Researcher: Which surface of the target, a Corynebacterium cupin, does this nanobody cover?

Modeller: Exposed strands, where hydrophobic side chains lie among charged ones, and the neighbouring loops. No binder here has been made or assayed; all structures and outcomes are computed.

Researcher: The target is: MADWTYIDGLADAHPGIEKTNYEIPRTDIKQAKPEVDLRGVTDGARVIRLAFRDGDVMPDHHAAAPILIMGQTGTVDISVEGADAPVTVTPGTGLHIGAKITHSLTALESATVTLLVLD

The starting binder, numbered sequentially rather than by an antibody scheme, is: QVQLVESGGGLVQAGGSLRLSCAASGFTFDYVFIHWYRQAPGKEREWVAAILLSTGSTHYADSVKGRFTISRDNAKNTVYLQMNSLKPEDTAVYYCNVFILPAGKGDNDYWGQGTQVTVSA

The predicted pose of the binder on its target:
């Protein structure tokens, strides 16, 4: 077995749009959930791509384990239990959320984030 | 209540095949991953394969690619692990795991009790 794992596709957009067009017209959008895909399983982490169209929402939930959310493309607001305001995540930024802390994600444009579930 | 039952384990000679089943019930969540893990005596639990129930997307550990296939039957709420070209190194207790990303308050991981696979030389 190799001691390393390559993980790709982390910035891939929601399959309903091309990567070069992150903006989705909002006039007729029914609220839809992001596309979720498993990109890798490593020792200590599951690596998941969440790909949002403009206005997609992952509603209030929590994980049983701590998580790390890292921005890949676009802009996502993350509402976290106990925080005064949403945390904005963009490429090059991330947010760690402790186990069992309720949060939600709202895309402010077409966006992709990496979710690491830290076992 | 989430319930998981693995079956299909047994004793097989190297080069043989087995199909494991994971019957999973008691959940209604937006995103459900079914994983197979295995644990050999004296070793840590090792991830083997996964399927996302909503899309059918599959992923495999390098050690099993080309030999193992994960699949599902949505009508029966059952996930299968087809194991071909078995090697003694595949000997382990195989566990089904349900990982969920719900809006709500439950645990995210649910584990079955495991099914023994023994591959003789």
């Amino acid at each position: 077995m190799a001691d390393w794992t390559y993980i790709d596709g982390l910035a891939d957009a929601h399959p309903g749009i091309e990567k070069t067009n992150y903006e989705i017209p909002r006039t007729d959008i029914k609220q839809a959930k992001p596309e979720v895909d498993l990109r890798g399983v490593t020792d200590g982490a599951r690596v998941i791509r969440l790909a949002f169209r403009d206005g997609d929402v992952m509603p209030d939930h929590h994980a049983a384990a701590p998580i790390l959310i890292m921005g890949q493309t676009g802009t996502v607001d993350i509402s976290v239990e106990g925080a005064d305001a949403p945390v904005t995540v963009t490429p090059g930024t991330g947010l760690h959320i402790g186990a069992k802390i309720t949060h939600s994600l709202t895309a402010l444009e077409s966006a992709t984030v990496t979710l690491l579930v830290l076992d | 209540q989430v319930q998981l039952v693995e079956s299909g384990g047994g004793l097989v000679q190297a080069g043989g095949s087995l199909r494991l089943s994971c019957a999973a019930s008691g959940f209604t969540f937006d995103y459900v991953f079914i994983h197979w893990y295995r644990q050999a005596p004296g070793k840590e639990r090792e991830w083997v394969a996964a399927i996302l129930l909503s899309t059918g997307s599959t992923h495999y550990a390098d050690s099993v690619k080309g030999r193992f296939t994960i699949s599902r039957d949505n009508a029966k709420n059952t996930v299968y692990l087809q194991m071909n070209s078995l090697k003694p190194e595949d000997t382990a207790v195989y566990y089904c795991n349900v990982f969920i990303l719900p809006a709500g308050k439950g645990d995210n991981d649910y584990w079955g009790q495991g099914t023994q696979v023994t591959v003789s030389a």

The first trial is Y31M. This CDR1 tyrosine lies against target K33, V36 and M58 and hydrogen-bonds to the P34 backbone. Does the substitution cost any predicted binding?

Modeller: Yes, predicted binding drops, and no reliable pose emerges. Methionine lacks the ring and hydroxyl, which may matter in this background. The starting binder remains the working design.

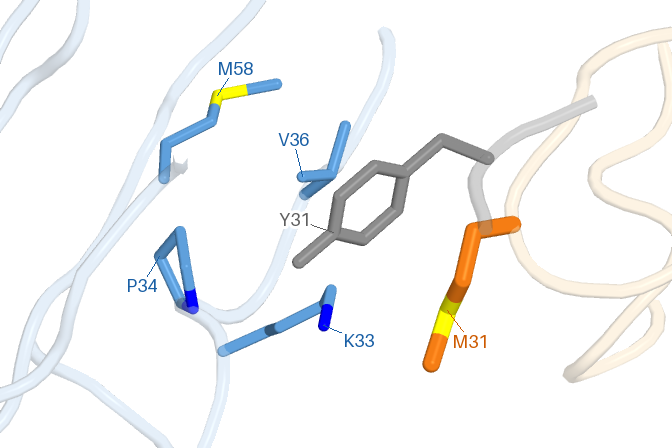
Y31M overlaid on the earlier pose by target K33, P34, V36 and M58, with the old side chain gray, the new orange and the target blue. These views use one predicted model apiece and draw its polar contacts as dashes; the description keeps to bonds found in a majority of the models.

Researcher: In CDR3, F99 touches target R46 and V117, while N108 touches A63 and A64 and hydrogen-bonds to the latter's backbone. Should F99Q with N108Y bind worse?

Modeller: Yes, worse in the prediction, with the pose uncertain. Losing either the hydrophobic ring or the small amide could be responsible.

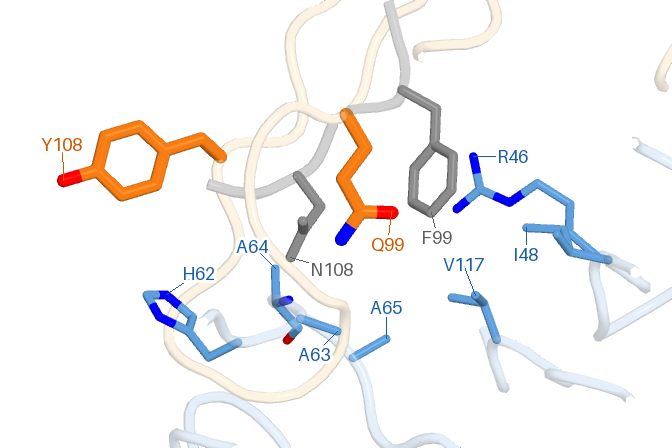
F99Q and N108Y overlaid on the earlier pose near target R46, A63, A64 and V117.

Researcher: Could Y31M with F99L, replacing those same two aromatic contacts, give a tighter modelled hold?

Modeller: Yes, a tighter one, and this becomes the working design. M31 touches target V36, L99 touches R46, and binder N97 gains a hydrogen bond to R46. Since Y31M alone fares worse, F99L appears to make the difference, perhaps by leaving room around the arginine.

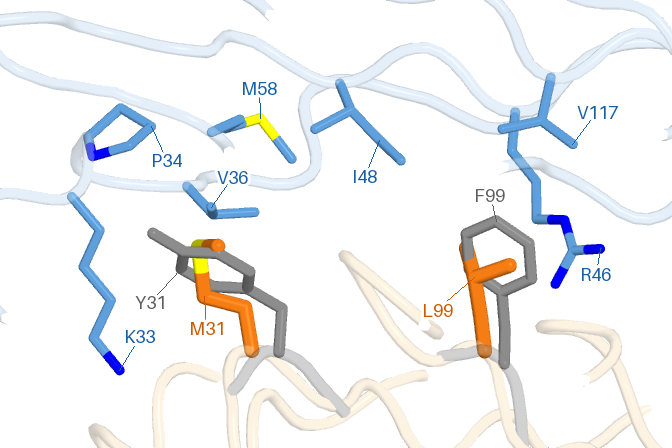
Y31M and F99L near target V36, R46, M58 and V117.

Researcher: Binder G104 grazes target D60 to H62, and binder D109 forms a salt bridge with R46 close to the like-charged D119. Is predicted binding impaired by G104T with D109K?

Modeller: Yes, severely, leaving no dependable pose. Lysine may repel target R46, or threonine may restrict the loop.

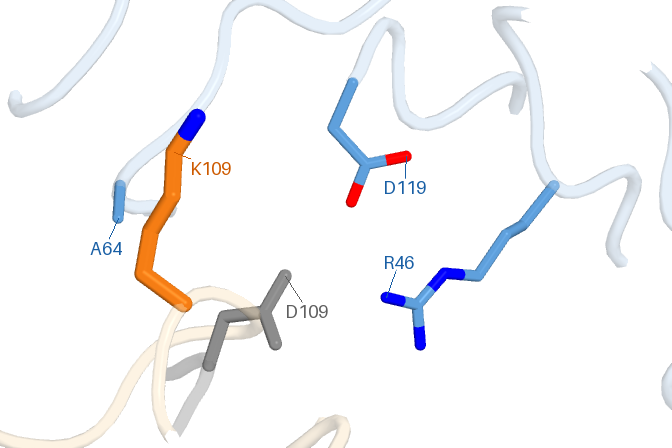
D109K near target R46, A64 and D119.

Researcher: Binder L52 skims target V36, while binder D107 touches A64 and pairs with K100. What would you expect from L52M with D107K?

Modeller: Probably much weaker binding; the model cannot place the binder confidently. Turning a salt bridge into repulsion is the likelier cause, though L52M may contribute.

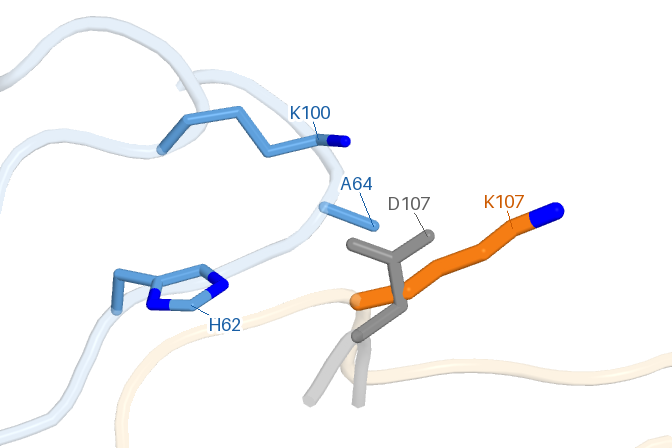
D107K overlaid on the earlier pose near target H62, A64 and K100.

Researcher: Binder L101 rests on target I48 and L115. Does L101Y, with G104S beside the target's H62 loop, cost predicted binding?

Modeller: Yes, a great deal, and the pose is doubtful. Tyrosine may crowd the hydrophobic patch, or position 104 may need glycine's flexibility.

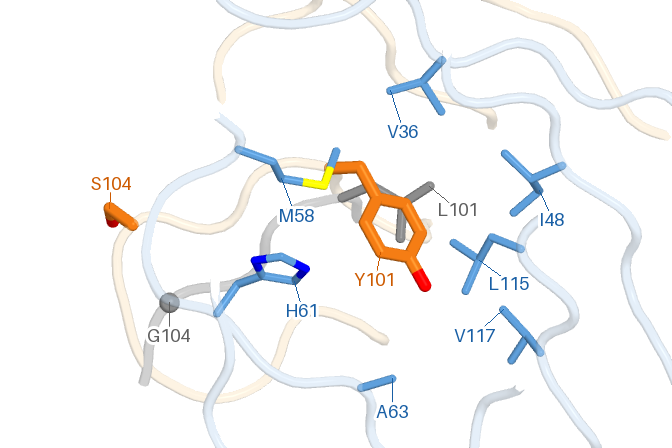
L101Y and G104S near target I48, H61 and L115.

Researcher: The backbone of binder G106 hydrogen-bonds to target H62. Should G106S bind worse than the working design?

Modeller: No, it should bind about the same, and is not carried forward. Serine only brushes H62, and binder D107 gains contact with target K100 while L101 loses L115. These shifts may cancel.

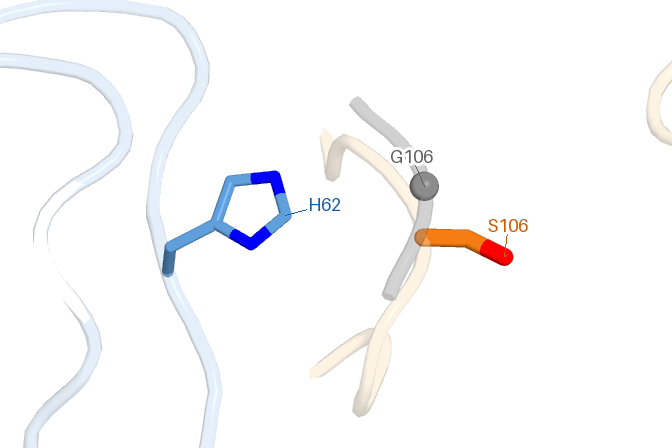
G106S beside target H62.

Researcher: Could D109Q, replacing the aspartate between target R46 and D119, tighten the modelled hold?

Modeller: Yes, the modelled hold tightens, so it joins the working design. Q109 hydrogen-bonds to both residues: a neutral amide can serve opposite charges, probably relieving the repulsion from D119. Binder Y37 also gains a bond to R46, while G106 loses its bond to H62.

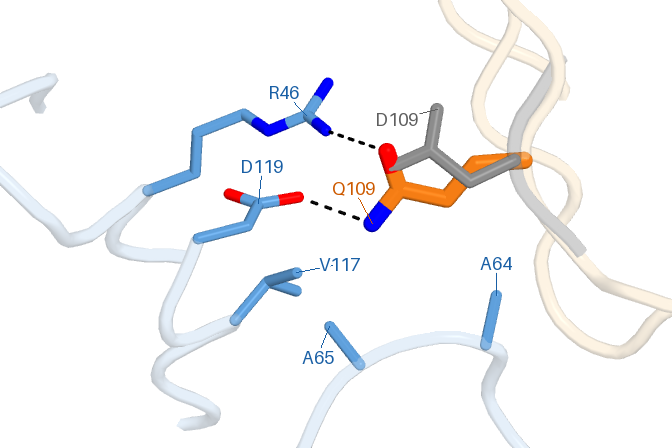
D109Q with target R46 and D119.

Researcher: Binder P102 sits against target M58, P59 and H61. Is predicted binding impaired by P102K?

Modeller: Yes, badly, with no trustworthy pose. A long, charged side chain may not fit there.

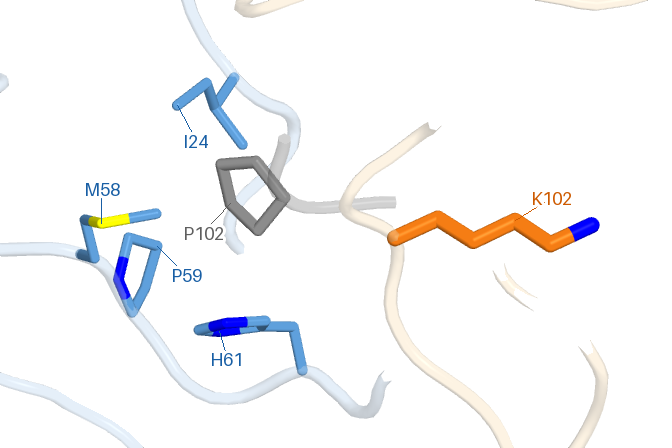
P102K overlaid on the earlier pose near target M58, P59 and H61.

Researcher: What would you expect from L101W, enlarging the leucine that meets target I48 and L115?

Modeller: Probably weaker binding, so leucine stays. Tryptophan reaches target M58, H61, L115 and V117 but gives up I48. Wider contact apparently need not mean a better fit.

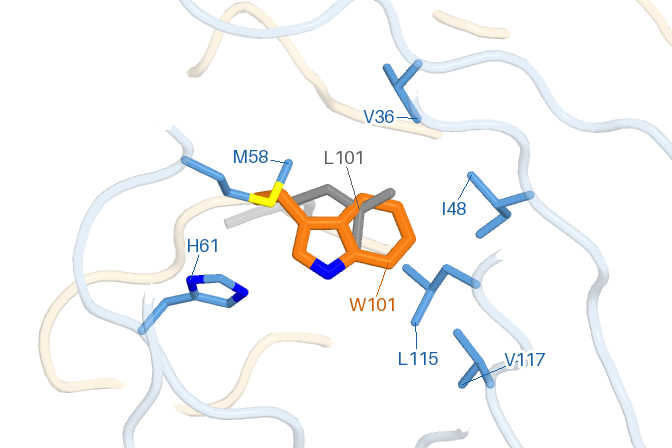
L101W among target I48, M58, H61, L115 and V117.

Researcher: Binder T28 has no lasting target contact. Does T28H cost any predicted binding?

Modeller: No, predicted binding holds, and the working design is unchanged. Histidine makes no lasting contact either, although binder D30 loses its salt bridge to target K33.

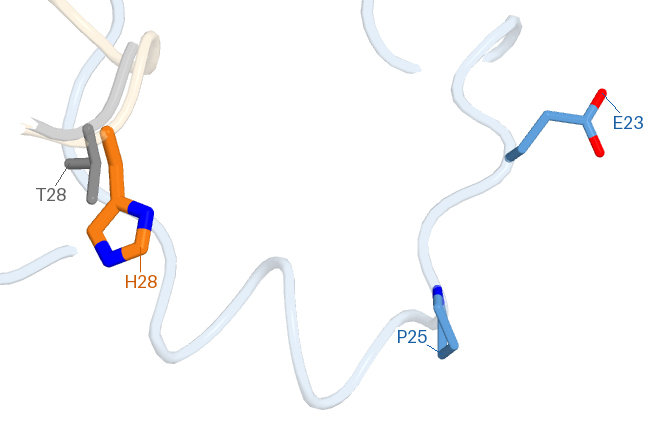
T28H with target E23 and P25.

Researcher: With Q109 in place, binder G106 only grazes target H62. Should G106S bind worse in this background?

Modeller: No, it should bind better, and we keep it. Serine also just grazes H62, and binder D107 loses contact with A64, so contacts don't explain the gain. Possibly the substitution costs less once glycine's hydrogen bond is already gone.

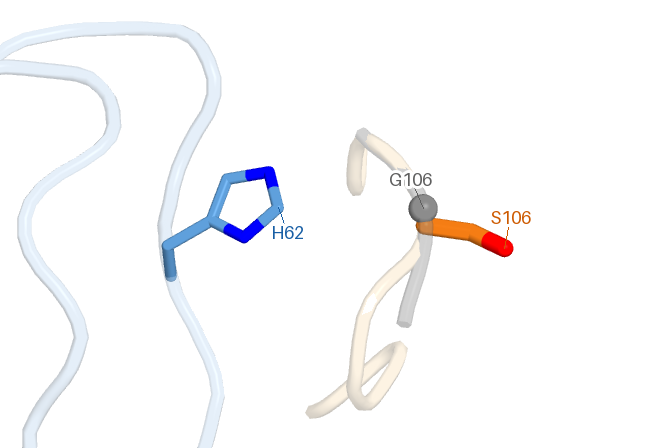
G106S next to target H62.

Researcher: Binder D30 pairs with target K33, and Q109 bonds to R46 and D119. Could D30Y with Q109K tighten the modelled hold?

Modeller: No, the modelled hold is far looser and the pose unresolved. Tyrosine cannot form the salt bridge, and lysine again approaches target R46; either could be to blame.

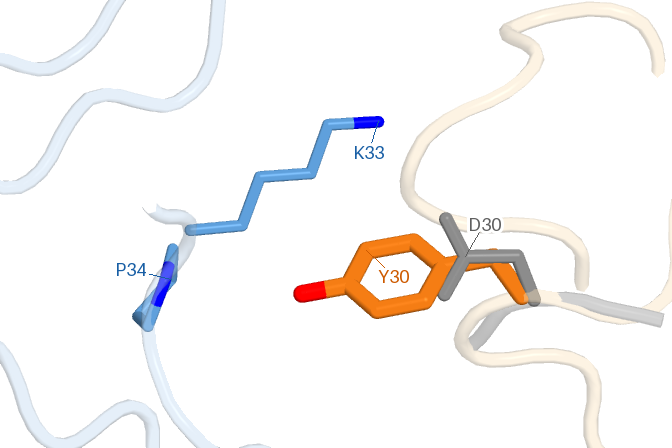
D30Y overlaid on the earlier pose near target K33 and P34.

Researcher: Binder N108 touches target A63 and bonds to the A64 backbone. Is predicted binding impaired by N108E?

Modeller: Yes, heavily, without a convincing pose. Glutamate is longer and cannot donate a side-chain hydrogen bond, so it probably misses that backbone contact.

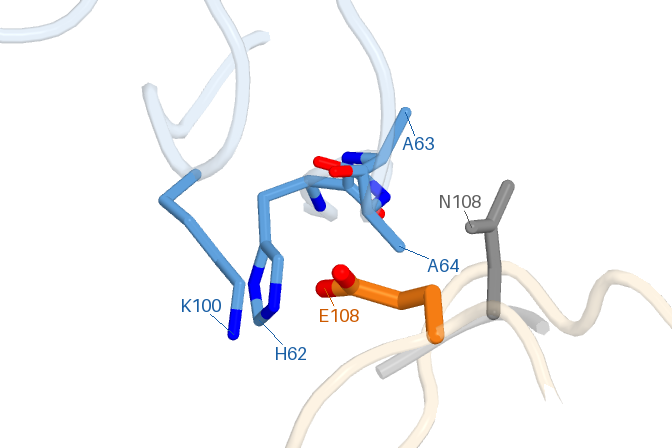
N108E overlaid on the earlier pose near target H62, A63, A64 and K100.

Researcher: What would you expect from N108Y alone, at that same contact with target A63 and A64?

Modeller: Probably a large loss of binding, again with no settled pose. Along with N108E, this suggests the spot needs a short amide.

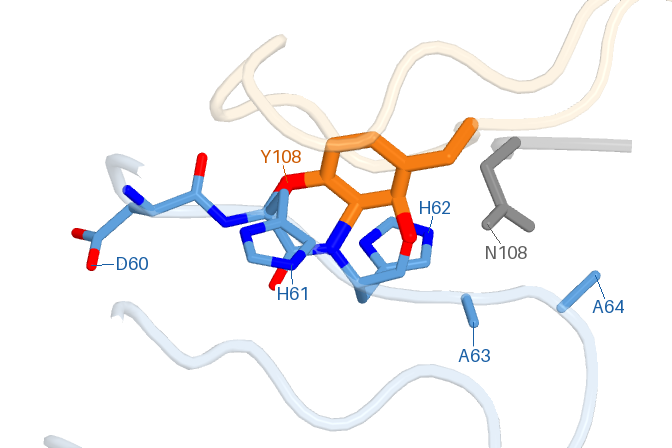
N108Y near target H62, A63 and A64.

Researcher: H59 in CDR2 touches target L38, and binder P102 touches M58 and H61. Does H59I with P102G cost predicted binding?

Modeller: No, predicted binding improves, and both enter the working design. I59 lies against target L38 and R39, while G102 scarcely reaches M58 and H61. Binder F33 regains target I48, and L101 gains V36. Isoleucine may suit the hydrophobic strand, or glycine may let CDR3 settle; their shares are unknown.

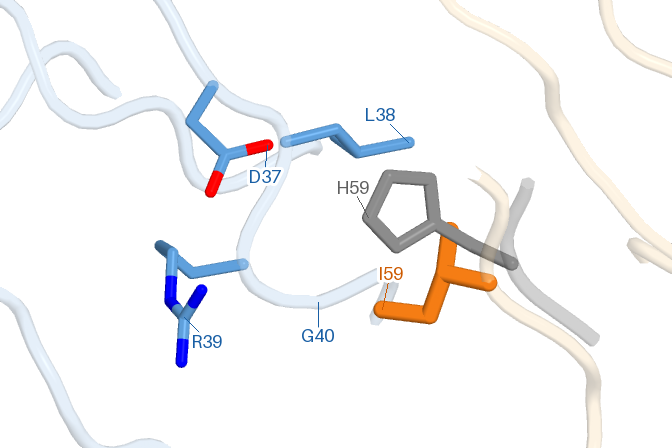
H59I beside target D37, L38, R39 and G40.

Researcher: Binder L99 leans on target R46, and G102 skims M58 and H61. Should L99H with G102R bind worse?

Modeller: Yes, far worse in the prediction, with no credible pose. Arginine at 102 may clash as lysine seems to, though a polar ring at 99 could also hurt.

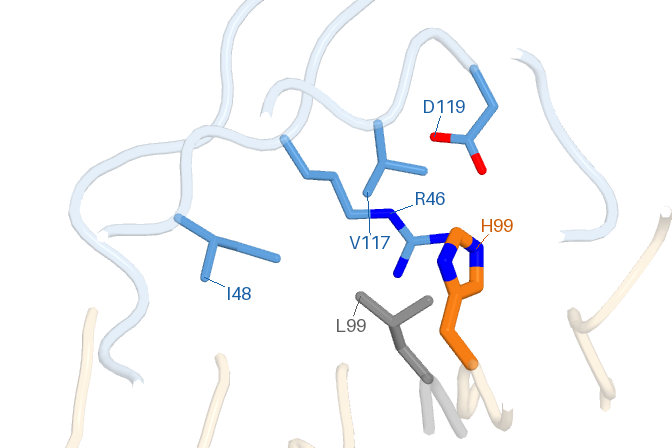
L99H overlaid on the earlier pose near target R46, I48, V117 and D119.

Researcher: Could L99F, restoring phenylalanine against target R46, tighten the modelled hold?

Modeller: No, the modelled hold loosens. The ring touches target R46, I48 and V117, but binder F33 loses I48 and Y37 loses its bond to R46. The extra bulk seems to displace useful neighbours.

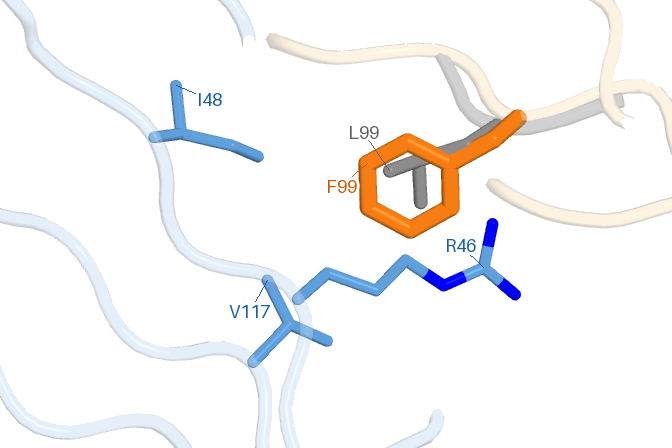
L99F against target R46, I48 and V117.

Researcher: Which design is best overall?

Modeller: The one carrying Y31M, H59I, F99L, P102G, G106S and D109Q. It has a confidently modelled interface and is predicted to bind far better than the start.

Its sequence is: QVQLVESGGGLVQAGGSLRLSCAASGFTFDMVFIHWYRQAPGKEREWVAAILLSTGSTIYADSVKGRFTISRDNAKNTVYLQMNSLKPEDTAVYYCNVLILGAGKSDNQYWGQGTQVTVSA

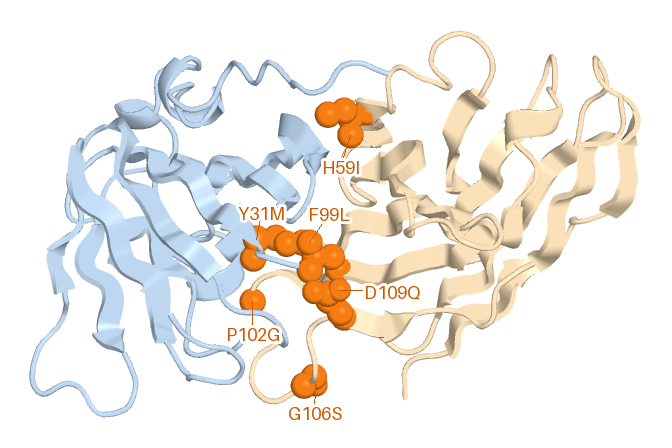
The final complex, with the target pale blue, the binder pale orange and side chains differing from the start as orange spheres.

Researcher: What does this target want from a binder?

Modeller: The predictions favor hydrophobic cover for target V36, L38, V41 and I48, supplied by binder M31, F33, W47, L52, I59 and L101. Around target R46 they favor neutral hydrogen-bonding partners: binder H35, Y37, N97 and Q109, the last also reaching D119. Binder N108 suits the A64 backbone, and D30 complements target K33.

They favor leucine over aromatic rings at binder positions 99 and 101, and disfavor longer side chains at 108 and long positive ones at 102. Lysine at 107 or 109 and replacements for G104 also look risky, though those appear only alongside other substitutions.